User: The target is a DUF4325 domain-containing protein.

Target sequence: MKSLSLQPYSPIISDKTIGERIYNEILGLDPKENMVEIDMAGIISMTTYCAKQIFGKLYKELGPNLFEKNIIFKKVSTDVLLIIKMGIKNAVLQQV

Starting minibinder sequence: MKDLEKMSSDELIEELVDEAVKIDPDKELMKRILKEAYKSIKESGEDPRLARLLYQVADFFEEIFGEDLEEFLEN

Predicted complex (target, then binder):
Amino acid sequence: MKSLSLQPYSPIISDKTIGERIYNEILGLDPKENMVEIDMAGIISMTTYCAKQIFGKLYKELGPNLFEKNIIFKKVSTDVLLIIKMGIKNAVLQQV
Amino acid sequence: MKDLEKMSSDELIEELVDEAVKIDPDKELMKRILKEAYKSIKESGEDPRLARLLYQVADFFEEIFGEDLEEFLEN
Repeated sequence: MKSLSLQPYSPIISDKTIGERIYNEILGLDPKENMVEIDMAGIISMTTYCAKQIFGKLYKELGPNLFEKNIIFKKVSTDVLLIIKMGIKNAVLQQV
Repeated sequence: MKDLEKMSSDELIEELVDEAVKIDPDKELMKRILKEAYKSIKESGEDPRLARLLYQVADFFEEIFGEDLEEFLEN
């Protein structure tokens, strides 16, 4: 299991450059082959844009089964989890 | 008495998102939940956290279903 903490980006993930950096950091842990634990301690919110760019894009890259198997959220608030769900749905519907 | 009127603002927003992410979401149900959430937040003194979350959800709803919610919420 590999791990990444998003606490350095606390409290709100809203910058497009930071969103792209987080996505690339997650990809660098090879989530197709490894379980990746994402620690969201200190993150109280994020923009829907960043949620789409990080987790929506990751969901499309991995597909539903690998995303659910290999992406593990820790210390994620209900608010942020809802925003992530919306970002994923948005990305899936705009894929084509 | 409807279950929606017994739900907190947090619960209404969660229910709305849970419906929205379904494969075939019930659009009319989502509209009812959104209206009730808006009413609940307004009546409870407009907690800034809940207001921000509601706008994110409403904006998401508009993107997914292509409807202008501005007129919907005003009526």

Everything said here about structures and binding comes from computational prediction, not measurement. What do the binder mutations K39R, P48E and Q56M do together?

Advisor: They are predicted to impair binding severely, so the starting design remains the baseline. The binder's Q56, on helix 3, hydrogen-bonds to the backbone of target M46 and rests against target I83, whereas its K39 and P48 make no steady contact. A methionine side chain cannot supply the same hydrogen bond, which may contribute, but the variant has no reliable placement on the target to confirm this.

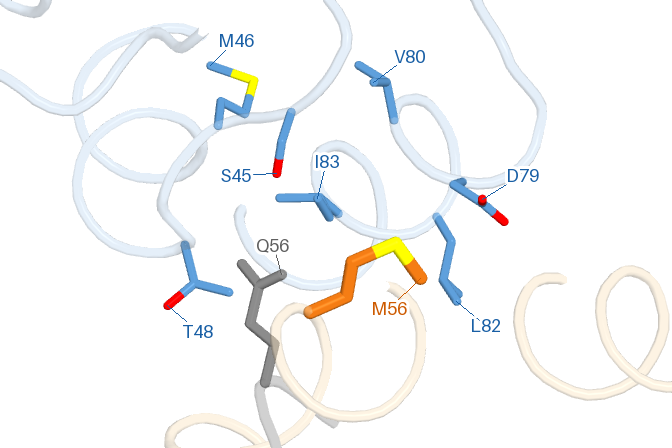
Q56M beside target S45, M46, T48, D79, V80, L82 and I83, with the old side chain gray, the new one orange and target residues blue. Only one of the repeated predictions is pictured each time, with dashes for its possible hydrogen bonds; the text counts only contacts that most of the models share.

User: What about E14T, A20L and I23P?

Advisor: This variant is predicted to bind better and becomes the baseline. On the binder's helix 1, A20 only grazes target K89, while the larger L20 reaches target M86. That hydrophobic contact is a plausible source of the gain, though it is not isolated. Binder T14 loses most of the contact E14 has with target L82, and loop position 23 stays at the fringe of target K89. The hydrogen bond from binder E63 to target N90 also disappears.

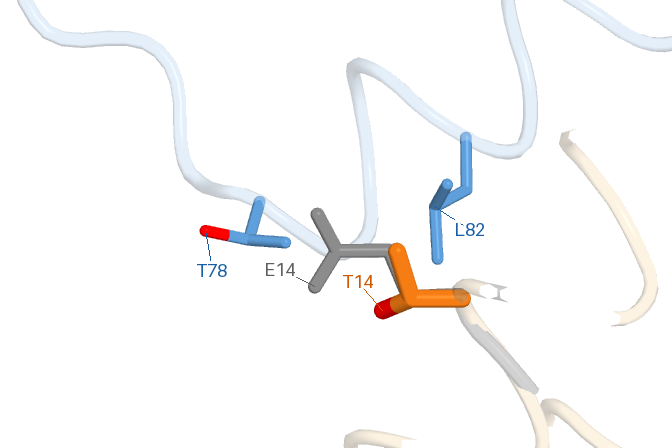
E14T with target T78 and L82.

User: How does that baseline respond to V21L, K22R and E63S?

Advisor: It is predicted to bind much worse, and the mutations are dropped. In the baseline, binder V21 lies against target K85, binder K22 has a backbone hydrogen bond with target K89, and binder E63 just brushes target N90. The variant has no dependable bound arrangement, so its contacts cannot show which change is responsible.

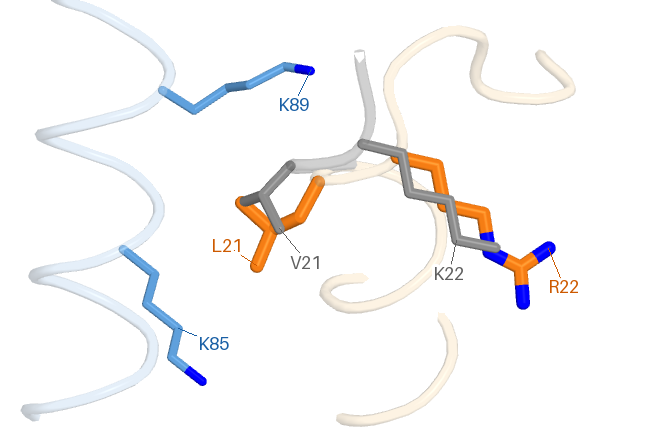
V21L and K22R with target K85 and K89.

User: And D18Y, L53P and F60Y?

Advisor: These are predicted to impair binding greatly, leaving the baseline unchanged. Binder D18 forms a salt bridge with target K85, binder L53 meets target I83, and binder F60 lies across target M86, K89 and N90. Where the variant sits is uncertain, but chemistry suggests several problems: Y18 lacks the negative charge, P53 could distort helix 3, and Y60 brings a hydroxyl into a packed site.

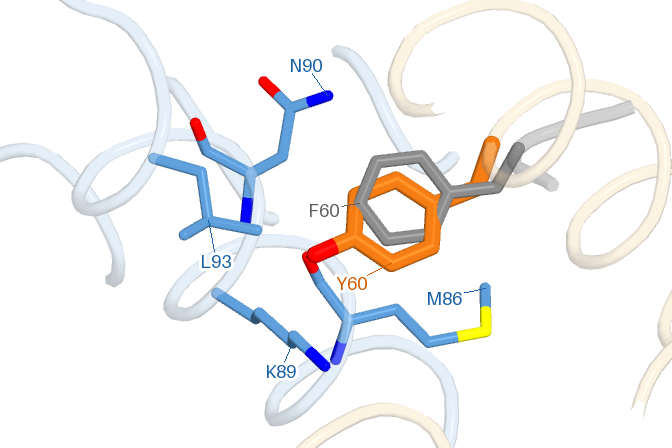
F60Y with target M86, K89, N90 and L93.

User: What happens with P23E and Q56L?

Advisor: The variant is predicted to bind worse and is set aside. Binder position 23 hardly reaches target K89 either way. Binder L56, however, gives up glutamine's hydrogen bond to the target M46 backbone and most of its contact with target I83. Packing is also lost between binder L20 and target M86, and between binder L53 and target I83. The glutamine may help seat the binder, although P23E could share the blame.

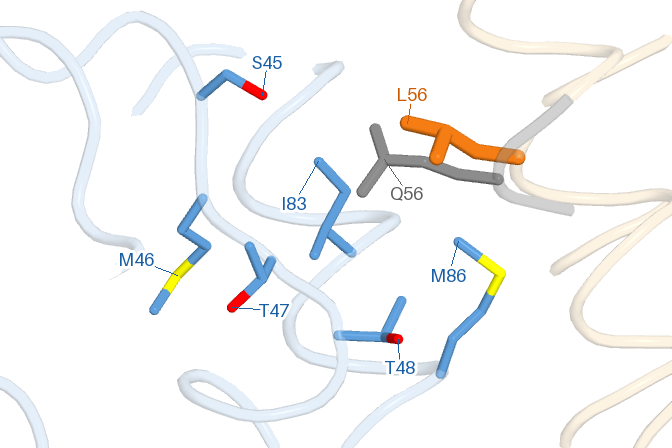
Q56L with target S45, M46, T47, T48, I83 and M86.

User: How do Y55K and I64L fare?

Advisor: Together they are predicted to improve binding, and both enter the baseline. They lie on the binder's helix 3, where position 55 has no steady target contact before or after, and L64 sits against target L93 just as I64 does. Leucine generally suits a helix better than isoleucine and might fit its neighbor better, but the contacts do not explain the gain.

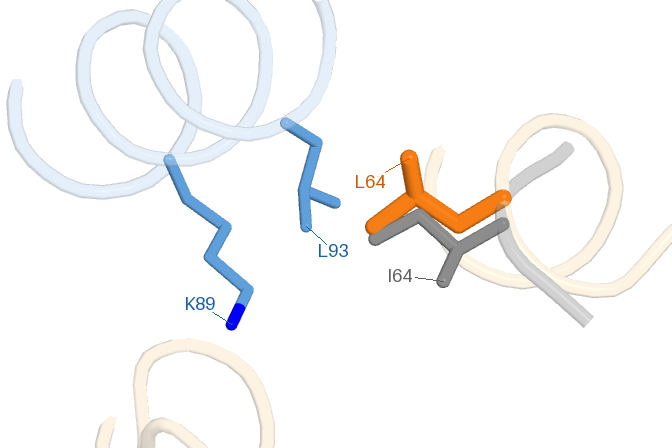
I64L with target K89 and L93.

User: What do V17I, V57I and F60N do?

Advisor: This combination is predicted to bind far worse, so it is not kept. Binder I17 retains target L82 and M86 and adds target K85, while binder I57 still meets target M86. The binder's N60 also touches that methionine but loses phenylalanine's reach to target K89 and N90, and the salt bridge from binder D18 to target K85 breaks. Trading a broad aromatic ring for a small polar amide is a likely cost, though the bulkier isoleucines may contribute.

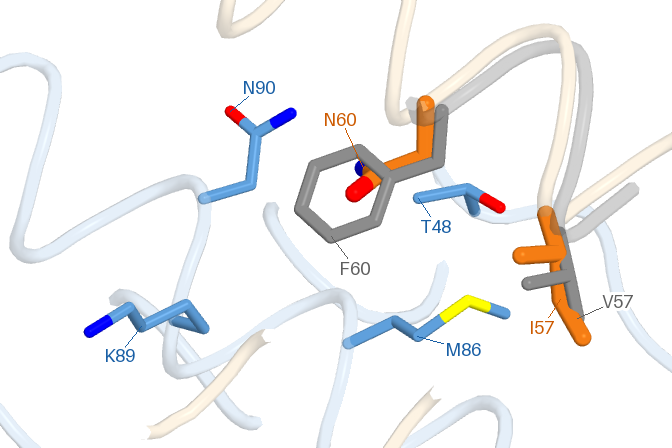
F60N and V57I with target T48, M86, K89 and N90.

User: What about K35R alone?

Advisor: It is predicted to leave binding essentially unchanged, and the baseline keeps K35. This position on the binder's helix 2 makes no steady target contact with either side chain, and the swap preserves the positive charge.

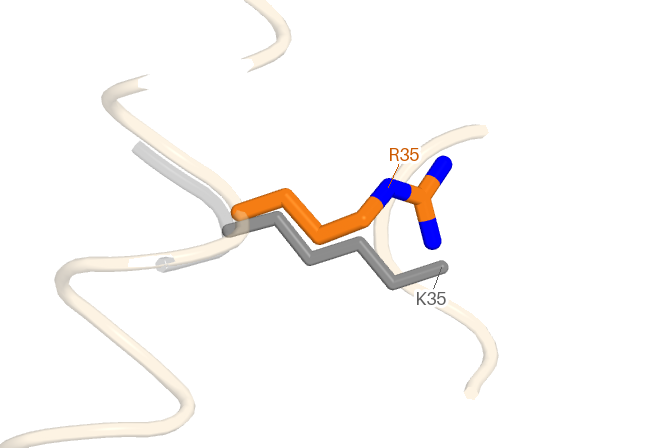
K35R, with no target residue close enough to be drawn.

User: And I13F with P25W?

Advisor: The pair is predicted to impair binding sharply and is discarded. Binder I13, on helix 1, only skims target L82, and the binder's loop residue P25 has no lasting contact. The variant cannot be placed reliably. Large rings might disturb the binder's own packing or loop shape, but the contacts offer no clear explanation.

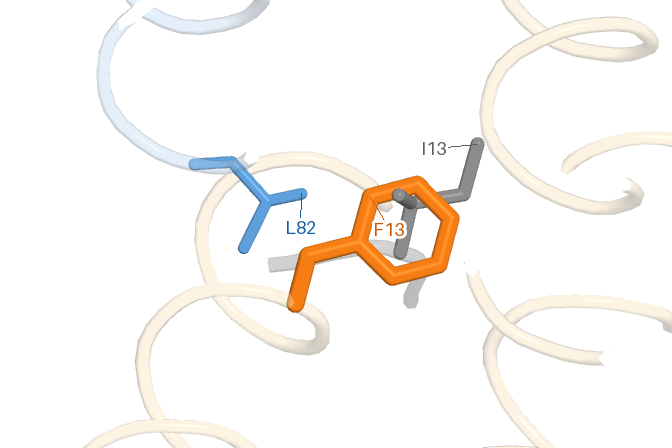
I13F with target L82.

User: What does V57Y do by itself?

Advisor: With this mutation the design is predicted to bind much worse, so V57 stays. The valine, on helix 3, rests against target M86. Tyrosine reaches target L82, I83 and M86 and hydrogen-bonds to the backbone of target D79. Elsewhere, binder I13 gains packing with target L82, and binder L20 gains packing and a backbone hydrogen bond with target K89.

However, the binder's V17, D18 and L53 lose their respective interactions with target M86, K85 and I83. The ring appears too large for this site, shifting the interface so that new contacts come at the expense of more useful ones.

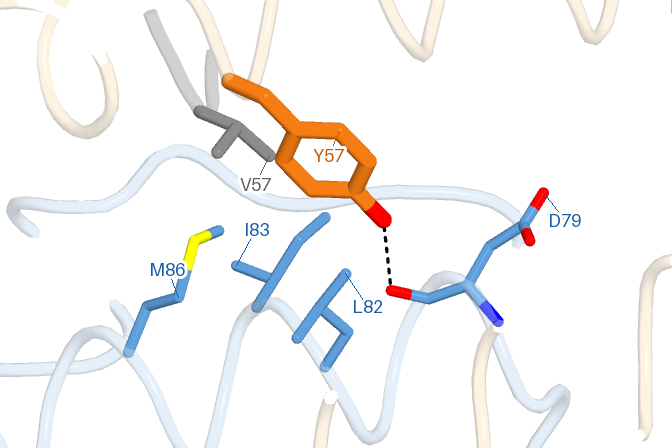
V57Y with target D79, L82, I83 and M86.

User: How about V17W, R52T and L64M?

Advisor: They are predicted to impair binding heavily, and the baseline stands. Binder V17 nestles against target L82 and M86, binder L64 meets target L93, and binder R52 has no steady target partner. No trustworthy pose emerges for the variant. Tryptophan could overfill the space that valine occupies, but its effect is not separated from the others.

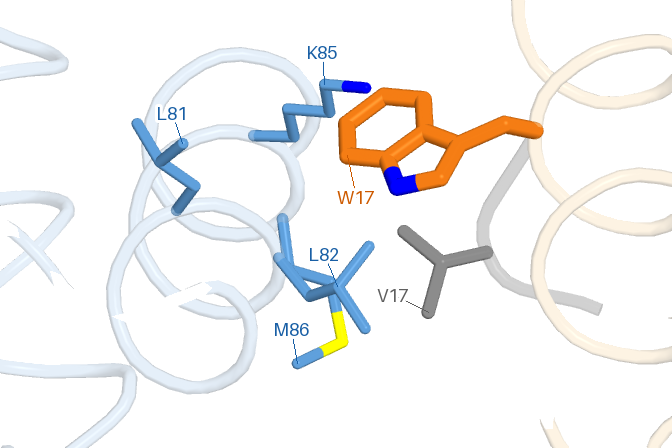
V17W with target L81, L82, K85 and M86, the variant laid onto the baseline's pose.

User: What if V21L and K22R come without E63S?

Advisor: The variant is predicted to bind worse, and neither mutation is retained. Binder L21 contacts target K89 as well as K85, binder R22 preserves the backbone hydrogen bond with target K89, and binder E63 regains its hydrogen bond to target N90. Yet the salt bridge between binder D18 and target K85 is lost, which may outweigh those gains. The setback is smaller than with E63S included, hinting that E63 is useful, although the baselines differ.

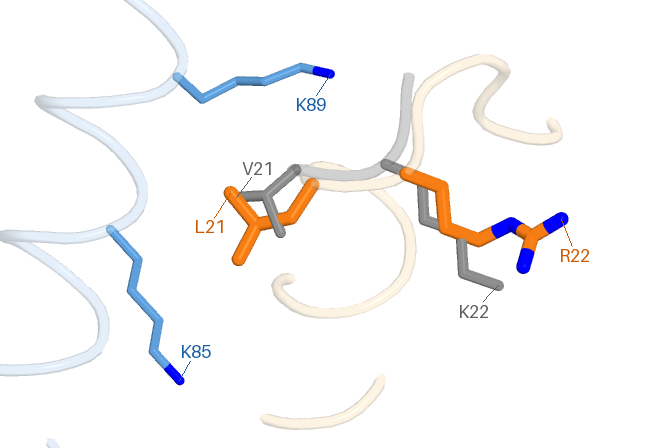
V21L and K22R beside target K85 and K89.

User: What comes of S8T, T14I and L64M?

Advisor: Predicted binding stays about the same, as does the baseline. Binder position 8, in a loop, has no steady contact either way. Binder I14 settles against target T78, where threonine only grazes target L82, and binder M64 touches target K89 as well as L93. The added packing brings no clear net benefit. This also makes L64M a less likely culprit in the variant containing V17W.

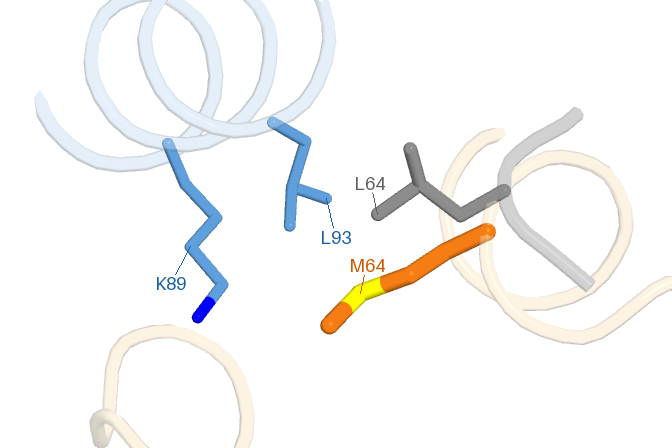
L64M with target K89 and L93.

User: And P23I, E36Q and K55Y?

Advisor: These are predicted to impair binding and are not carried forward. Binder position 23 still makes only glancing contact with target K89, and binder positions 36 and 55 have no steady contact before or after, so the contacts leave the result unexplained. K55Y undoes part of an earlier favorable pair, which is compatible with lysine helping there but does not establish it.

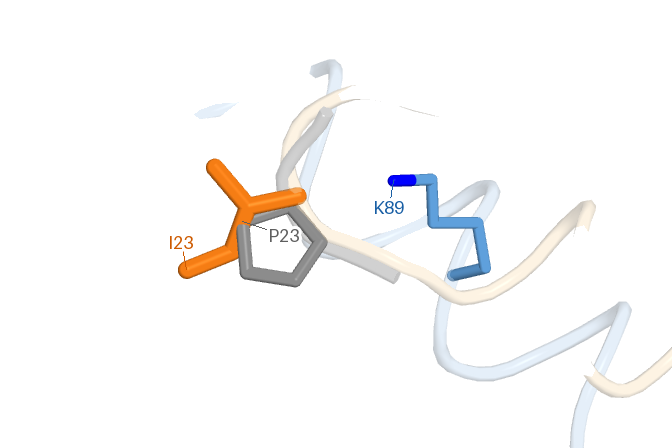
P23I with target K89.

User: What is the effect of K22W, R49N and L53K?

Advisor: The design is predicted to bind far worse, so the baseline holds. There, binder K22 has its backbone hydrogen bond with target K89, binder R49 lies against target D79 and forms a salt bridge with it, and binder L53 contacts target D79 and I83. The variant's position on the target is unresolved. Removing the arginine's charge and putting a charged lysine beside a hydrophobic residue could both hurt, and K22W may add to that.

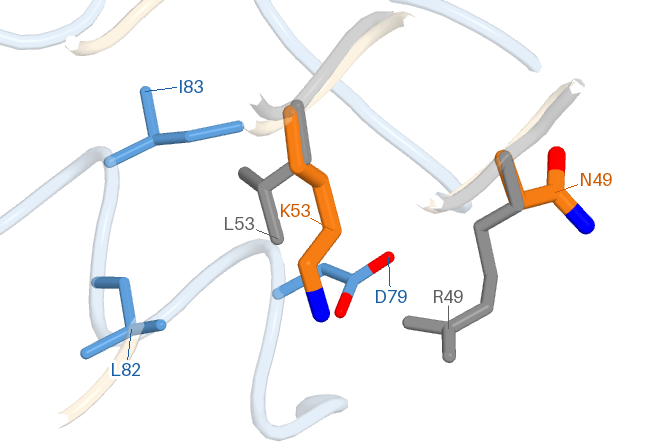
L53K and R49N with target D79, L82 and I83, the variant laid onto the baseline's pose.

User: How does M30A fare alone?

Advisor: It is predicted to improve binding and joins the baseline. Neither methionine nor alanine at this position on the binder's helix 2 contacts the target steadily, but the hydrogen bond from binder E63 to target N90 returns. As the only mutation, M30A earns the credit. Its effect is presumably indirect, perhaps through how the binder's helices settle together.

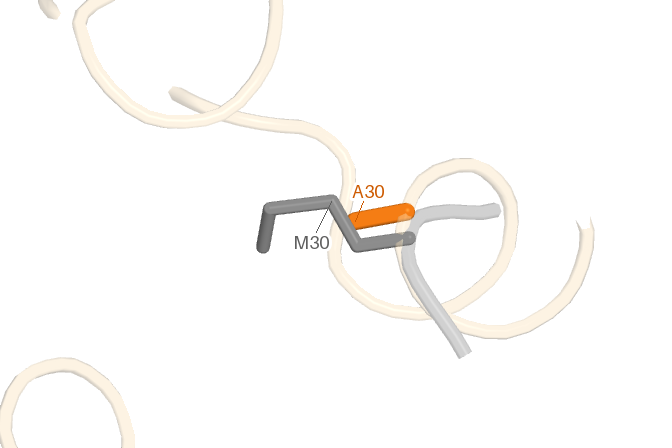
M30A, with no target residue near enough to be drawn.

User: What about K35R, A51L and E74N?

Advisor: This variant is predicted to bind better and becomes the baseline. The mutations sit on binder helices 2, 3 and 4, respectively, and none has a steady target contact before or after, so direct contacts do not account for the gain. K35R alone makes little difference on an earlier baseline, which points tentatively to A51L, E74N or the combination, possibly acting through the binder's fold.

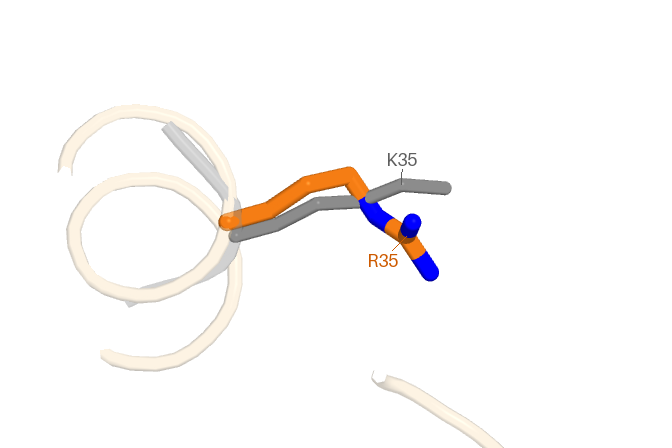
K35R, with no target residue within drawing range.

User: Which design is best overall, and what does this target want from a binder?

Advisor: The best is that last variant, which carries E14T, A20L, I23P, M30A, K35R, A51L, Y55K, I64L and E74N. It is predicted to bind far better than the starting design, and its interface is modelled with confidence.

Final sequence: MKDLEKMSSDELITELVDELVKPDPDKELAKRILREAYKSIKESGEDPRLLRLLKQVADFFEELFGEDLEEFLNN

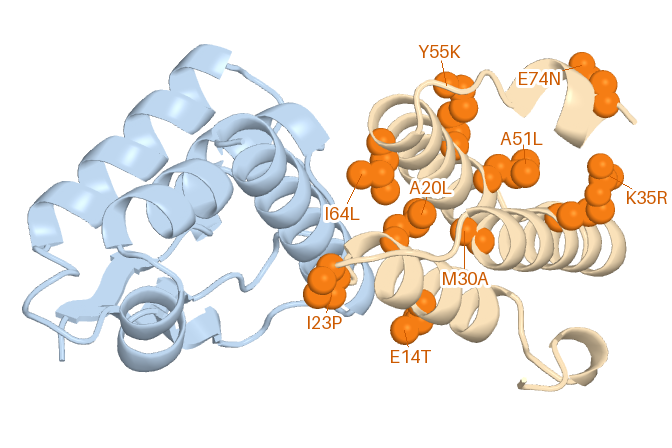
The whole final complex, with the target pale blue, the binder pale orange and side chains that differ from the start as orange spheres.

The predictions favor a hydrophobic face on binder helices 1 and 3 covering the target's helical L82, I83, M86 and L93. On the binder, that means compact valines at 17 and 57, leucine at 53, a broad phenylalanine ring at 60 and an aliphatic residue such as leucine at 64, where methionine also seems tolerated.

Around that face, they favor complementary polar partners. Binder D18 pairs with target K85, against which binder V21 also rests, and binder R49 pairs with target D79. Binder Q56 hydrogen-bonds to the target's M46 backbone and T48, binder E63 to target N90, and binder K22 has a backbone hydrogen bond with target K89. Binder D10 remains near the like-charged target D79, a possible repulsion that no variant tests.

The predictions argue most directly against tyrosine's bulk at binder position 57. Less certainly, because the mutations come in groups, they disfavor tryptophan at 17, proline or lysine at 53, hydrophobic replacements for Q56 and a small polar residue at 60. Every variant that loses the binder's D18 salt bridge is predicted to bind worse, even with new contacts elsewhere. Overall, they favor preserving these central interactions while varying the edges and positions away from the interface.